An arginine projects from a helix of the target, an N-acetyltransferase from Actinomycetota, offering both a positive charge and a long aliphatic stem to an approaching protein. The site around it takes in neighbouring helical residues, several strands and a largely hydrophobic loop near the C-terminus. The binder is a nanobody (VHH) of 122 residues, and both chains are numbered sequentially, without an antibody numbering scheme.

Target sequence: MDVKVTDVPGNKRYEARGDGGETAGFAEYRTTTDGLVVFTHTEVDPSYKGQGVGGRLVQGALDDVRAHGMRVLPVCSFVRKWIERHPDYADLVYRVEESRVTD

Starting design: QVQLVESGGGLVQAGGSLRLSCAASGSTFGVEVMGWYRQAPGKQRELVAVILDRRLPDYADSVEGRSTISSDNAKNTVYLQLSSLKPEDTAVYYCNALKIVRRGRLRFYDYWGQGTQVTVSS

Computed backbone of the complex, before any changes:
Amino acid sequence: MDVKVTDVPGNKRYEARGDGGETAGFAEYRTTTDGLVVFTHTEVDPSYKGQGVGGRLVQGALDDVRAHGMRVLPVCSFVRKWIERHPDYADLVYRVEESRVTD
Amino acid sequence: QVQLVESGGGLVQAGGSLRLSCAASGSTFGVEVMGWYRQAPGKQRELVAVILDRRLPDYADSVEGRSTISSDNAKNTVYLQLSSLKPEDTAVYYCNALKIVRRGRLRFYDYWGQGTQVTVSS
Repeated sequence: MDVKVTDVPGNKRYEARGDGGETAGFAEYRTTTDGLVVFTHTEVDPSYKGQGVGGRLVQGALDDVRAHGMRVLPVCSFVRKWIERHPDYADLVYRVEESRVTD
Repeated sequence: QVQLVESGGGLVQAGGSLRLSCAASGSTFGVEVMGWYRQAPGKQRELVAVILDRRLPDYADSVEGRSTISSDNAKNTVYLQLSSLKPEDTAVYYCNALKIVRRGRLRFYDYWGQGTQVTVSS
């Protein structure tokens, strides 16, 4: 259950890797020119299911996106469901410029 | 609650062009992302293009330089222009709308059309 989540830009995905270096799961993405990360597909290796790998993967990916000052568009339903359960990450989701209505 | 109607599919020769249309109706308030996906036989459904806030497009690599997504906001319609079509573009193309409800807890809702077949002959 102890996995590390790493951005692997060469594969356009975040990967969760176990202690042996094996890939336990991944979250594929695309990056727009405006700095938006579009999560398109998430998989967890069947041998790791039920061990919290998916949640660790999404959290690690979103923490990295925040650290780089980017926003997300969760096309992938797994990422969407995770965000719905974790409101502290709702501010990362793409939104129209709504907080700066000057009048 | 959101209805999506696709049109414009059909049979086309390789190198040809098609324009797909997706008309949205119903409770469209809060629909922030619209887009097109496709599914070829035996393959997973894949993203083709999205348009954010009816103005900011993004494209899958597979259609890079050969597609344009646009919006006619007055008609609640999104278009996908496909050009330089190849046999590997053959698929059912689905319109998608992503509604984001921001009152209270953040909620996501997907709506899908029934799909329109695009067939590219060699």

All structures and outcomes described here are computed from models of the complex and its interface, and none is measured.

The arginine is the target's Arg80, and in the starting design it pairs with Asp110 of the binder's CDR3. The same loop lays Phe108 and Leu106 against the target's helical surface and reaches the C-terminal loop with Arg102. CDR1, CDR2 and the framework meet the target's strands and loops, with the binder's Asp58 and Asp61 both engaging the target's Arg30. Each trial makes a change in the binder and is compared with the reference, the best design so far, which is initially the starting design.

The first trial is Asp110→Leu, in CDR3, and predicted affinity falls. The aspartate forms a salt bridge with the target's Arg80, whereas the leucine only rests against that residue, and the binder shifts its position. Nonpolar contact with the arginine appears to be a poor substitute for pairing with its charge.

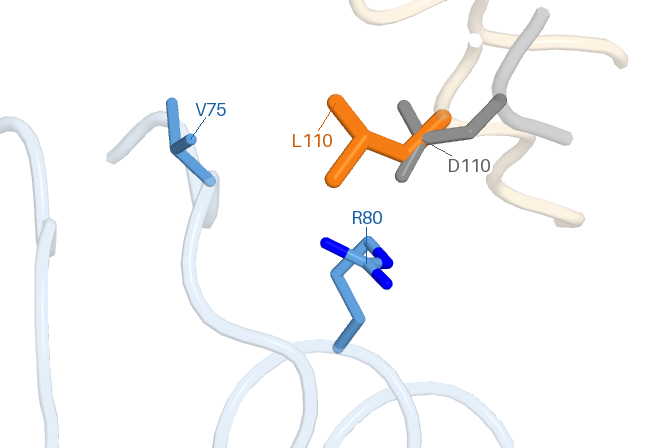
Asp110→Leu beside the target's Val75 and Arg80, with the old side chain in gray, the new one in orange and target residues in blue. Each close-up shows one of several predicted models, with close polar atoms joined by dashes; a bond that most other predictions lack is treated as absent in the text.

Leu56→Gln, in CDR2, scores about level with the reference and is not kept. The leucine has no consistent partner on the target, and the glutamine only grazes the target's Asp34. The position seems to lie at the rim of the interface, where a polar and a nonpolar side chain serve equally well.

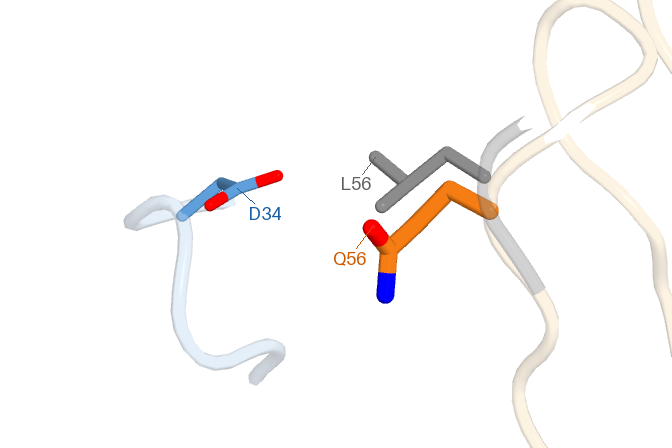
Leu56→Gln and the target's Asp34.

With Asp53→Trp, also in CDR2, predicted affinity is essentially unchanged, and the aspartate stays. It lies against the target's Val96, while the much larger tryptophan finds no lasting contact. Elsewhere, the binder's Leu47 gains the target's Val75 and the binder's Asp58 leaves the target's Thr32. A large ring evidently adds little when it has no surface to cover.

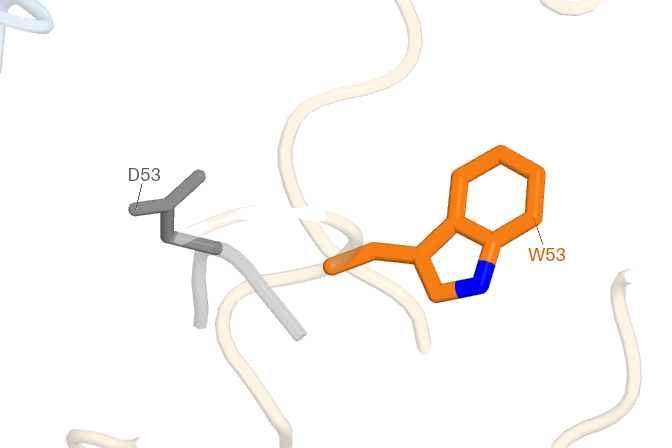
Asp53→Trp, with the old binder laid onto the new pose and no target residue close enough to be drawn.

Leu106→Pro, in CDR3, scores far below the reference. The leucine sits against the target's Ala90 and Val93, a small hydrophobic patch, and with proline the binder can no longer be placed reliably. Proline has a shorter reach and restricts the backbone, so it may both uncover the patch and distort the loop.

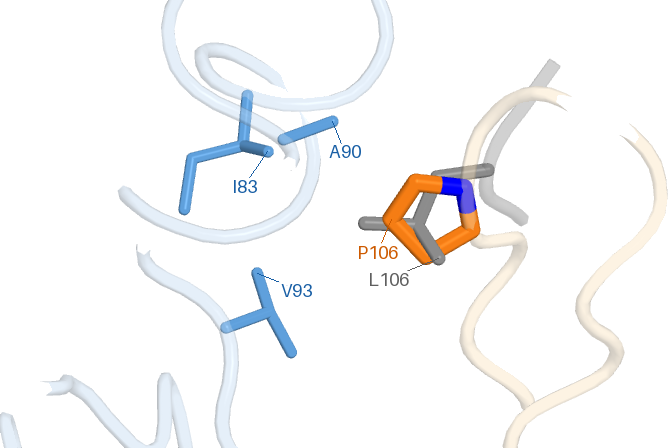
Leu106→Pro with the target's Ile83, Ala90 and Val93.

Predicted affinity falls with Asp110→Trp. The salt bridge to the target's Arg80 is given up, and the modelled arrangement of the complex becomes uncertain. An aromatic ring can in principle stack against an arginine, but nothing here suggests that it makes up for the carboxylate.

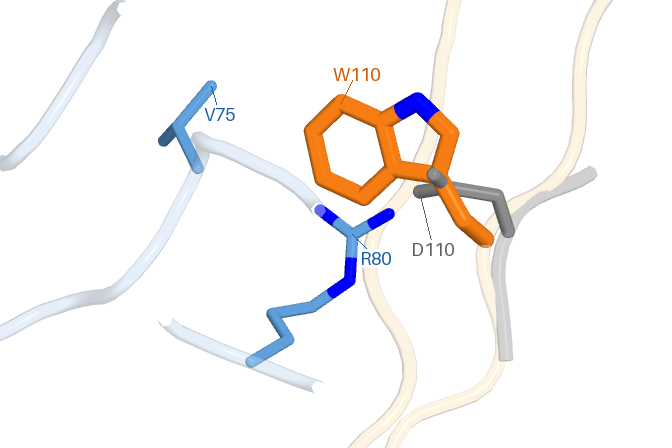
Asp110→Trp near the target's Val75 and Arg80.

The next trial, Arg107→Val in CDR3, scores below the reference. Both side chains make only glancing contact with the target's Glu84, so the contacts do not explain the loss. A longer-range attraction to that glutamate, or an effect on the shape of the loop, is possible.

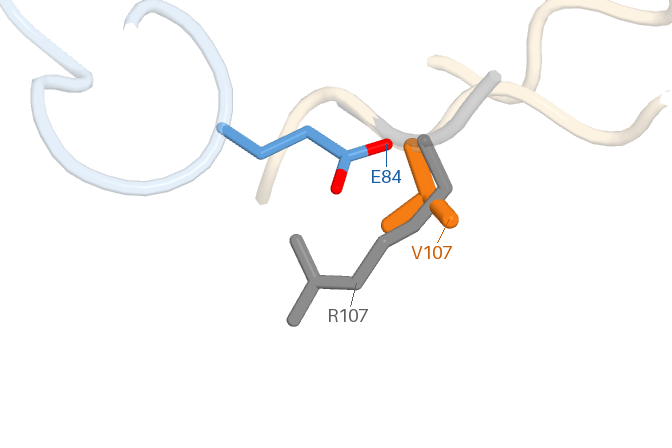
Arg107→Val and the target's Glu84.

On the change Leu106→Gly, predicted affinity falls steeply. No side chain remains to cover the target's Ala90 and Val93, and the model gives no dependable placement. Glycine loosens a backbone where proline stiffens it, so their similar outcomes point to what they share, the loss of the leucine's hydrophobic reach.

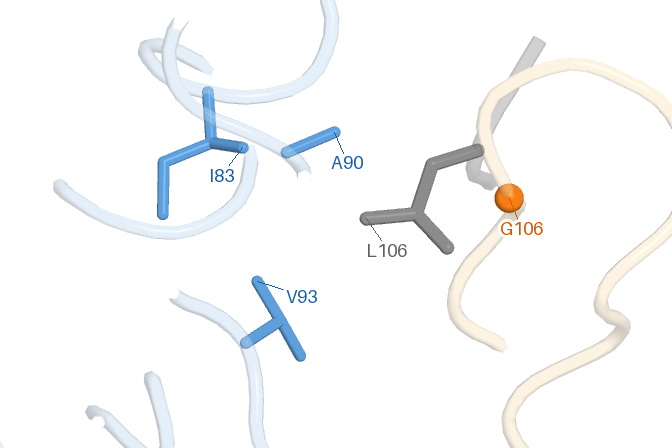
Leu106→Gly with the target's Ile83, Ala90 and Val93.

Arg102→Ser, in CDR3, scores below the reference. The arginine hydrogen-bonds to the backbone of the target's Tyr94 and lies along the target's Arg95, despite their like charges, whereas the serine scarcely reaches Arg95. The binder's Glu32 and Asp53 gain hydrogen bonds to the target's Val96 backbone and Tyr94, respectively, but its Tyr37, Leu52 and Asp58 part from the target's Val75, Tyr94 and Thr32. The arginine's reach and backbone bond seem to be worth more than the removal of a possible repulsion.

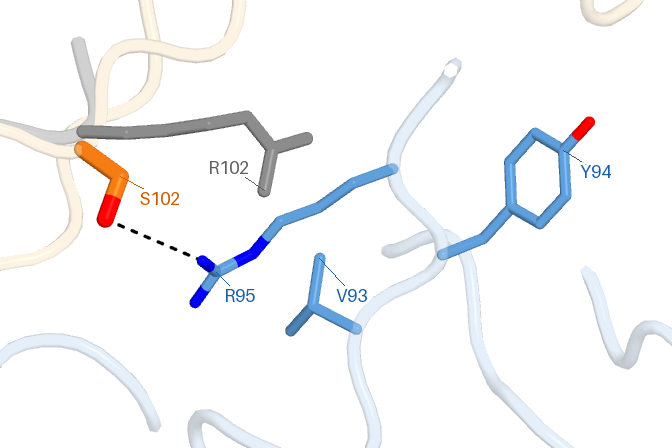
Arg102→Ser beside the target's Val93, Tyr94 and Arg95.

For Leu98→Tyr, near the base of CDR3, predicted affinity falls. The leucine leans on the target's Arg80, and the tyrosine trades this for a hydrogen bond to the backbone of the target's Pro74. A salt bridge also appears between the binder's Asp53 and the target's Arg100. The new polar contacts apparently do not repay the loss of an aliphatic side chain against Arg80.

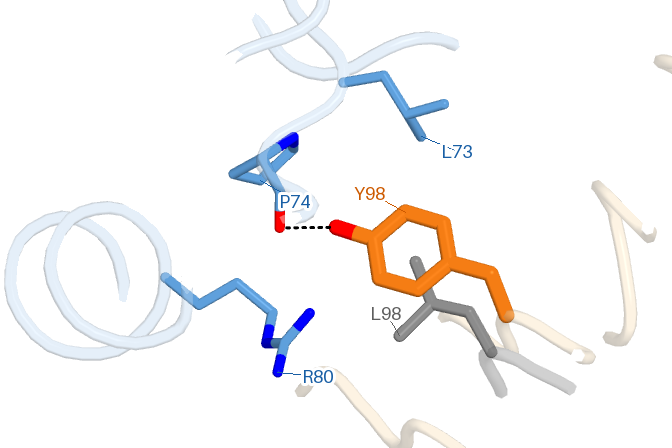
Leu98→Tyr among the target's Leu73, Pro74 and Arg80.

Leu106→Lys scores below the reference. The leucine's contact with the target's Ala90 and Val93 gives way to a complex whose geometry is in doubt. Lysine costs less than proline or glycine, perhaps because its methylene chain retains some hydrophobic character, but its charged tip is ill suited to a nonpolar patch.

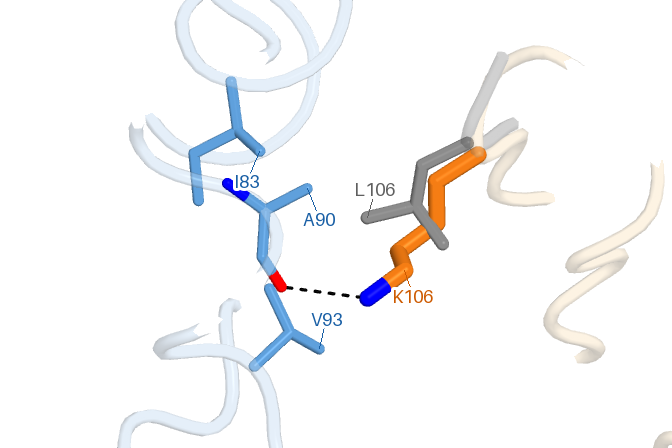
Leu106→Lys with the target's Ile83, Ala90 and Val93.

When the change is Phe108→Tyr, in CDR3, predicted affinity falls. The phenylalanine nestles among the target's Pro74, Arg80, Ile83, Glu84 and Val93 and makes a backbone hydrogen bond with Glu84. Tyrosine keeps Pro74, Arg80 and Glu84 as neighbours but loses Ile83, Val93 and the hydrogen bond. The binder also moves, and its Tyr37 leaves the target's Val75. The hydrophobic end of this pocket probably has neither room nor a partner for a hydroxyl.

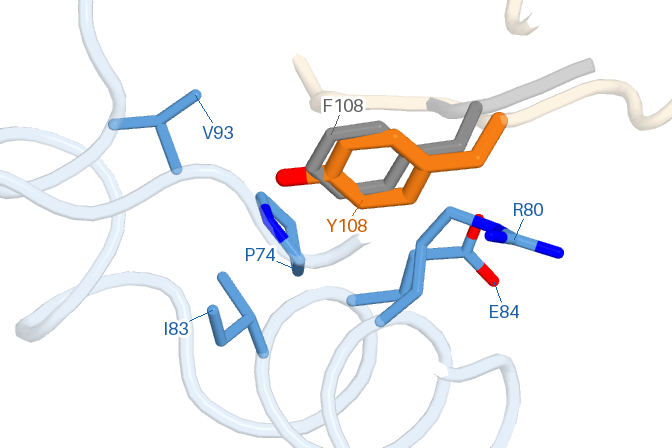
Phe108→Tyr amid the target's Pro74, Arg80, Ile83, Glu84 and Val93.

Leu98→Val scores on a par with the reference and is not adopted. Valine lies against the target's Arg80 just as leucine does. Taken with the tyrosine result, this suggests that the position suits a modest aliphatic side chain without demanding an exact length.

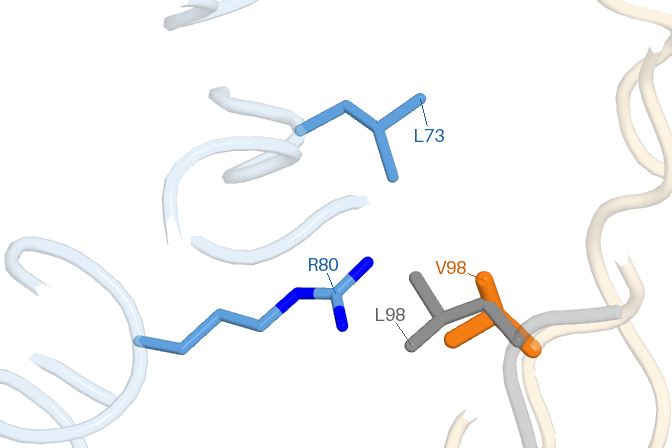
Leu98→Val with the target's Leu73 and Arg80.

With Leu106→Ile, predicted affinity rises. The isoleucine covers the same target residues as the leucine, Ala90 and Val93, so the contacts alone do not account for the gain. It preserves the size and hydrophobicity that proline, glycine and lysine each alter, and its branch nearer the backbone may fit the patch better or steady the loop. The design carrying Ile106 becomes the reference.

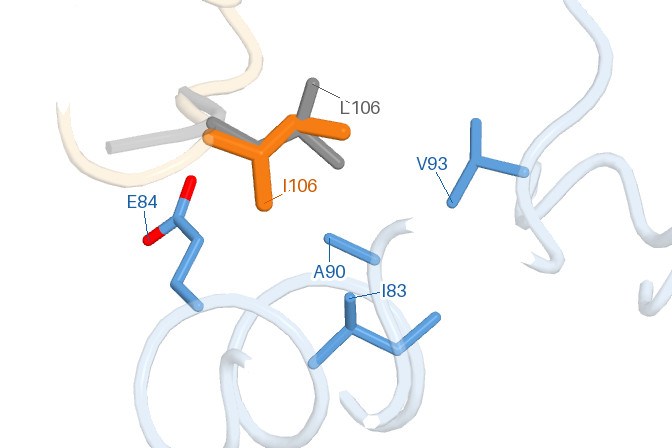
Leu106→Ile with the target's Ile83, Glu84, Ala90 and Val93.

Leu56→Gln, tried again on this reference, leaves predicted affinity about where it was. Here the leucine brushes the target's Asp34, and the glutamine both lies against it and forms a hydrogen bond to it. The binder's Val33 gains the target's Tyr94, while its Leu52 loses the target's Leu73. A hydrogen bond at the rim may do little more than replace one made with water, and Leu56 is retained.

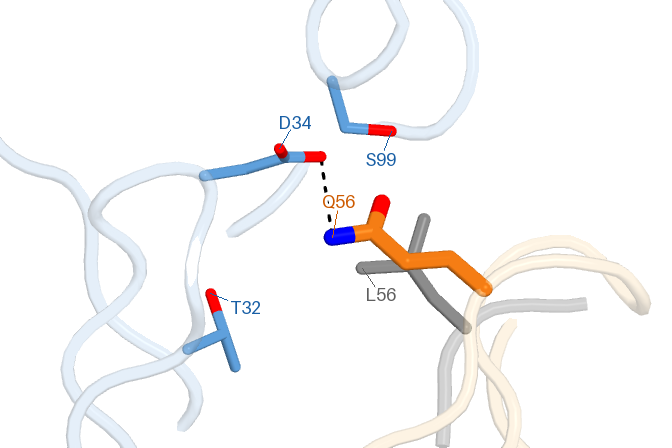
Leu56→Gln near the target's Thr32, Asp34 and Ser99.

Glu32→Gln, in CDR1, scores much the same as the reference and is not carried forward. The glutamate touches the target's Val96, while the glutamine contacts Arg95 as well and hydrogen-bonds to the backbone of Tyr94 and Val96. The binder resettles, so that its Asp53 bonds to the target's Tyr94 and its Arg55 pairs with the target's Asp34. In exchange, its Leu52, Asp58 and Asp61 lose the target's Tyr94, Thr32 and Lys12, respectively. The gains and losses appear to cancel.

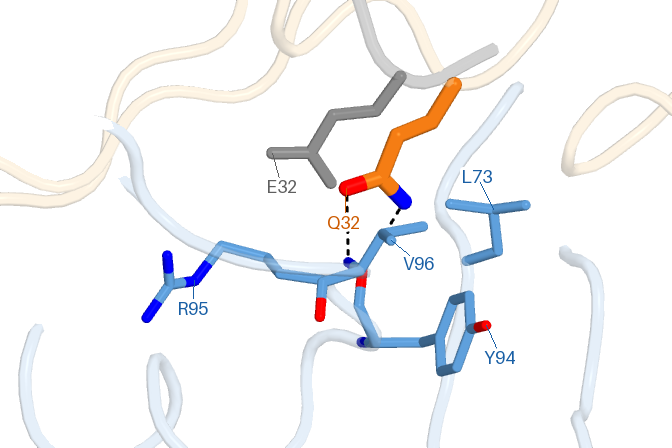
Glu32→Gln with the target's Leu73, Tyr94, Arg95 and Val96.

Predicted affinity falls sharply with Phe108→Leu. The phenylalanine spans the target's pocket from Pro74 and Arg80 to Ile83, Glu84 and Val93, and without it the binder has no well-defined position. Leucine is hydrophobic but smaller and not flat. Together with the tyrosine result, this implies that the pocket selects for shape as well as for a nonpolar surface.

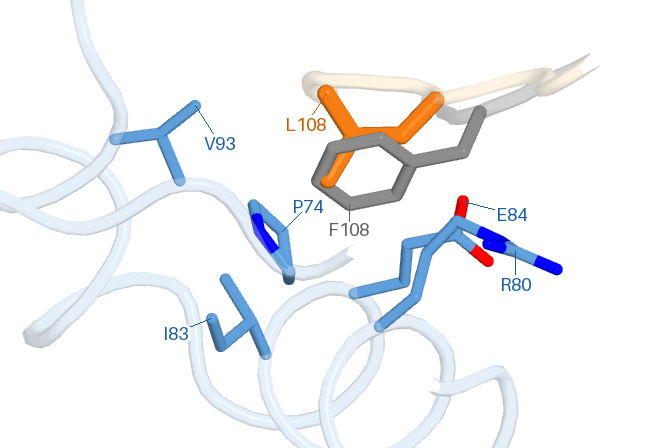
Phe108→Leu amid the target's Pro74, Arg80, Ile83, Glu84 and Val93.

Leu52→Arg, in CDR2, scores above the reference. The leucine contacts the target's Leu36, Leu73 and Tyr94. The arginine drops Leu73 in this model, but keeps Leu36 and Tyr94 and adds a salt bridge to the target's Asp34. Its stem plausibly does most of the leucine's work while its tip reaches an acid beside the hydrophobic surface. Arg52 joins Ile106 in the new reference.

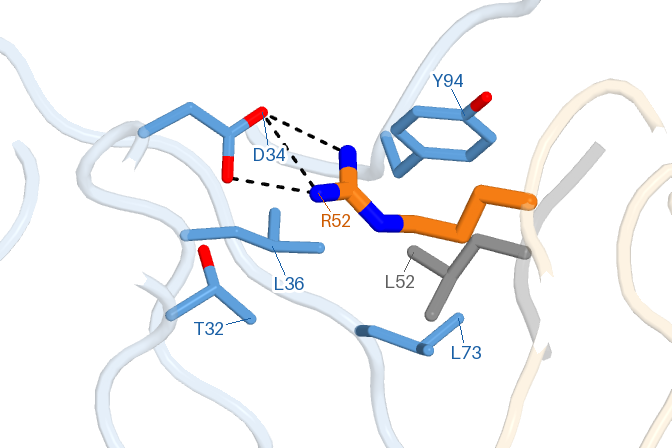
Leu52→Arg with the target's Thr32, Asp34, Leu36, Leu73 and Tyr94.

Asp110→Asn brings a large fall in predicted affinity. The asparagine still touches the target's Arg80 but forms no salt bridge, and a new contact between the binder's Leu98 and the target's Leu73 does not compensate. Because asparagine is nearly the same size and shape as aspartate, this trial points strongly to the negative charge as the property that matters.

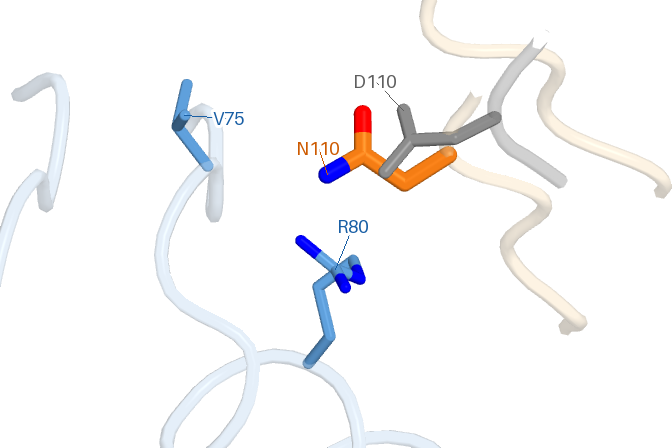
Asp110→Asn beside the target's Val75 and Arg80.

With Asp110→Glu, predicted affinity rises. The salt bridge to the target's Arg80 is preserved, and the binder's Asp53 gains a hydrogen bond to the target's Tyr94. Glutamate keeps the charge that leucine, tryptophan and asparagine lack, and its extra methylene may let the pair form with less strain. The change is kept.

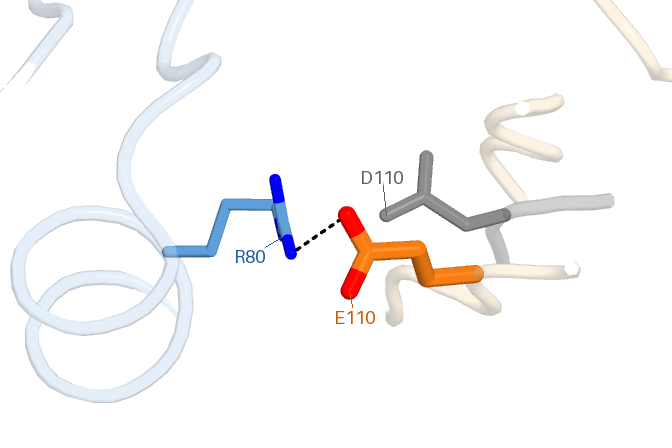
Asp110→Glu and the target's Arg80.

The best design overall therefore carries Leu52→Arg + Leu106→Ile + Asp110→Glu. It scores far above the starting design, and its interface is predicted with confidence.

Final design: QVQLVESGGGLVQAGGSLRLSCAASGSTFGVEVMGWYRQAPGKQRELVAVIRDRRLPDYADSVEGRSTISSDNAKNTVYLQLSSLKPEDTAVYYCNALKIVRRGRIRFYEYWGQGTQVTVSS

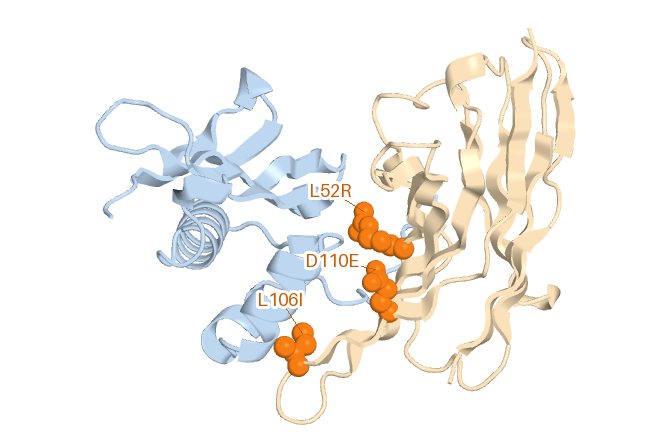
The whole final complex, with the target in pale blue, the binder in pale orange and the side chains that differ from the start as orange spheres.

Against this target, the predictions favor a CDR3 that combines close hydrophobic fit with a well-placed negative charge. The binder's position 108 is best served by phenylalanine, in the pocket formed by the target's Pro74, Arg80, Ile83, Glu84 and Val93. Position 106 calls for a branched aliphatic residue, preferably isoleucine, over the target's Ala90 and Val93. The target's Arg80 is best met by a carboxylate at 110, glutamate ahead of aspartate, with leucine or valine alongside at 98. Arginine is preferred to serine at 102, where it reaches the backbone of the target's Tyr94, and to valine at 107, for less clear reasons.

Outside CDR3, the predictions favor arginine at the binder's position 52, where it covers the target's Leu36, Leu73 and Tyr94 and pairs with Asp34. In the final model, the binder's Asp58, Asp61 and Glu64 gather around the target's Arg30, Asp61 also reaches the target's Lys12, and the binder's Tyr37 and Leu47 cover the target's Val75, although no trial changes these residues. The binder's positions 32, 53 and 56 tolerate the substitutions tried without benefit, even where hydrogen bonds are added. What the predictions advise against is a neutral residue at 110, a smaller or hydroxylated side chain at 108, proline, glycine or lysine at 106, and a bulky tyrosine at 98.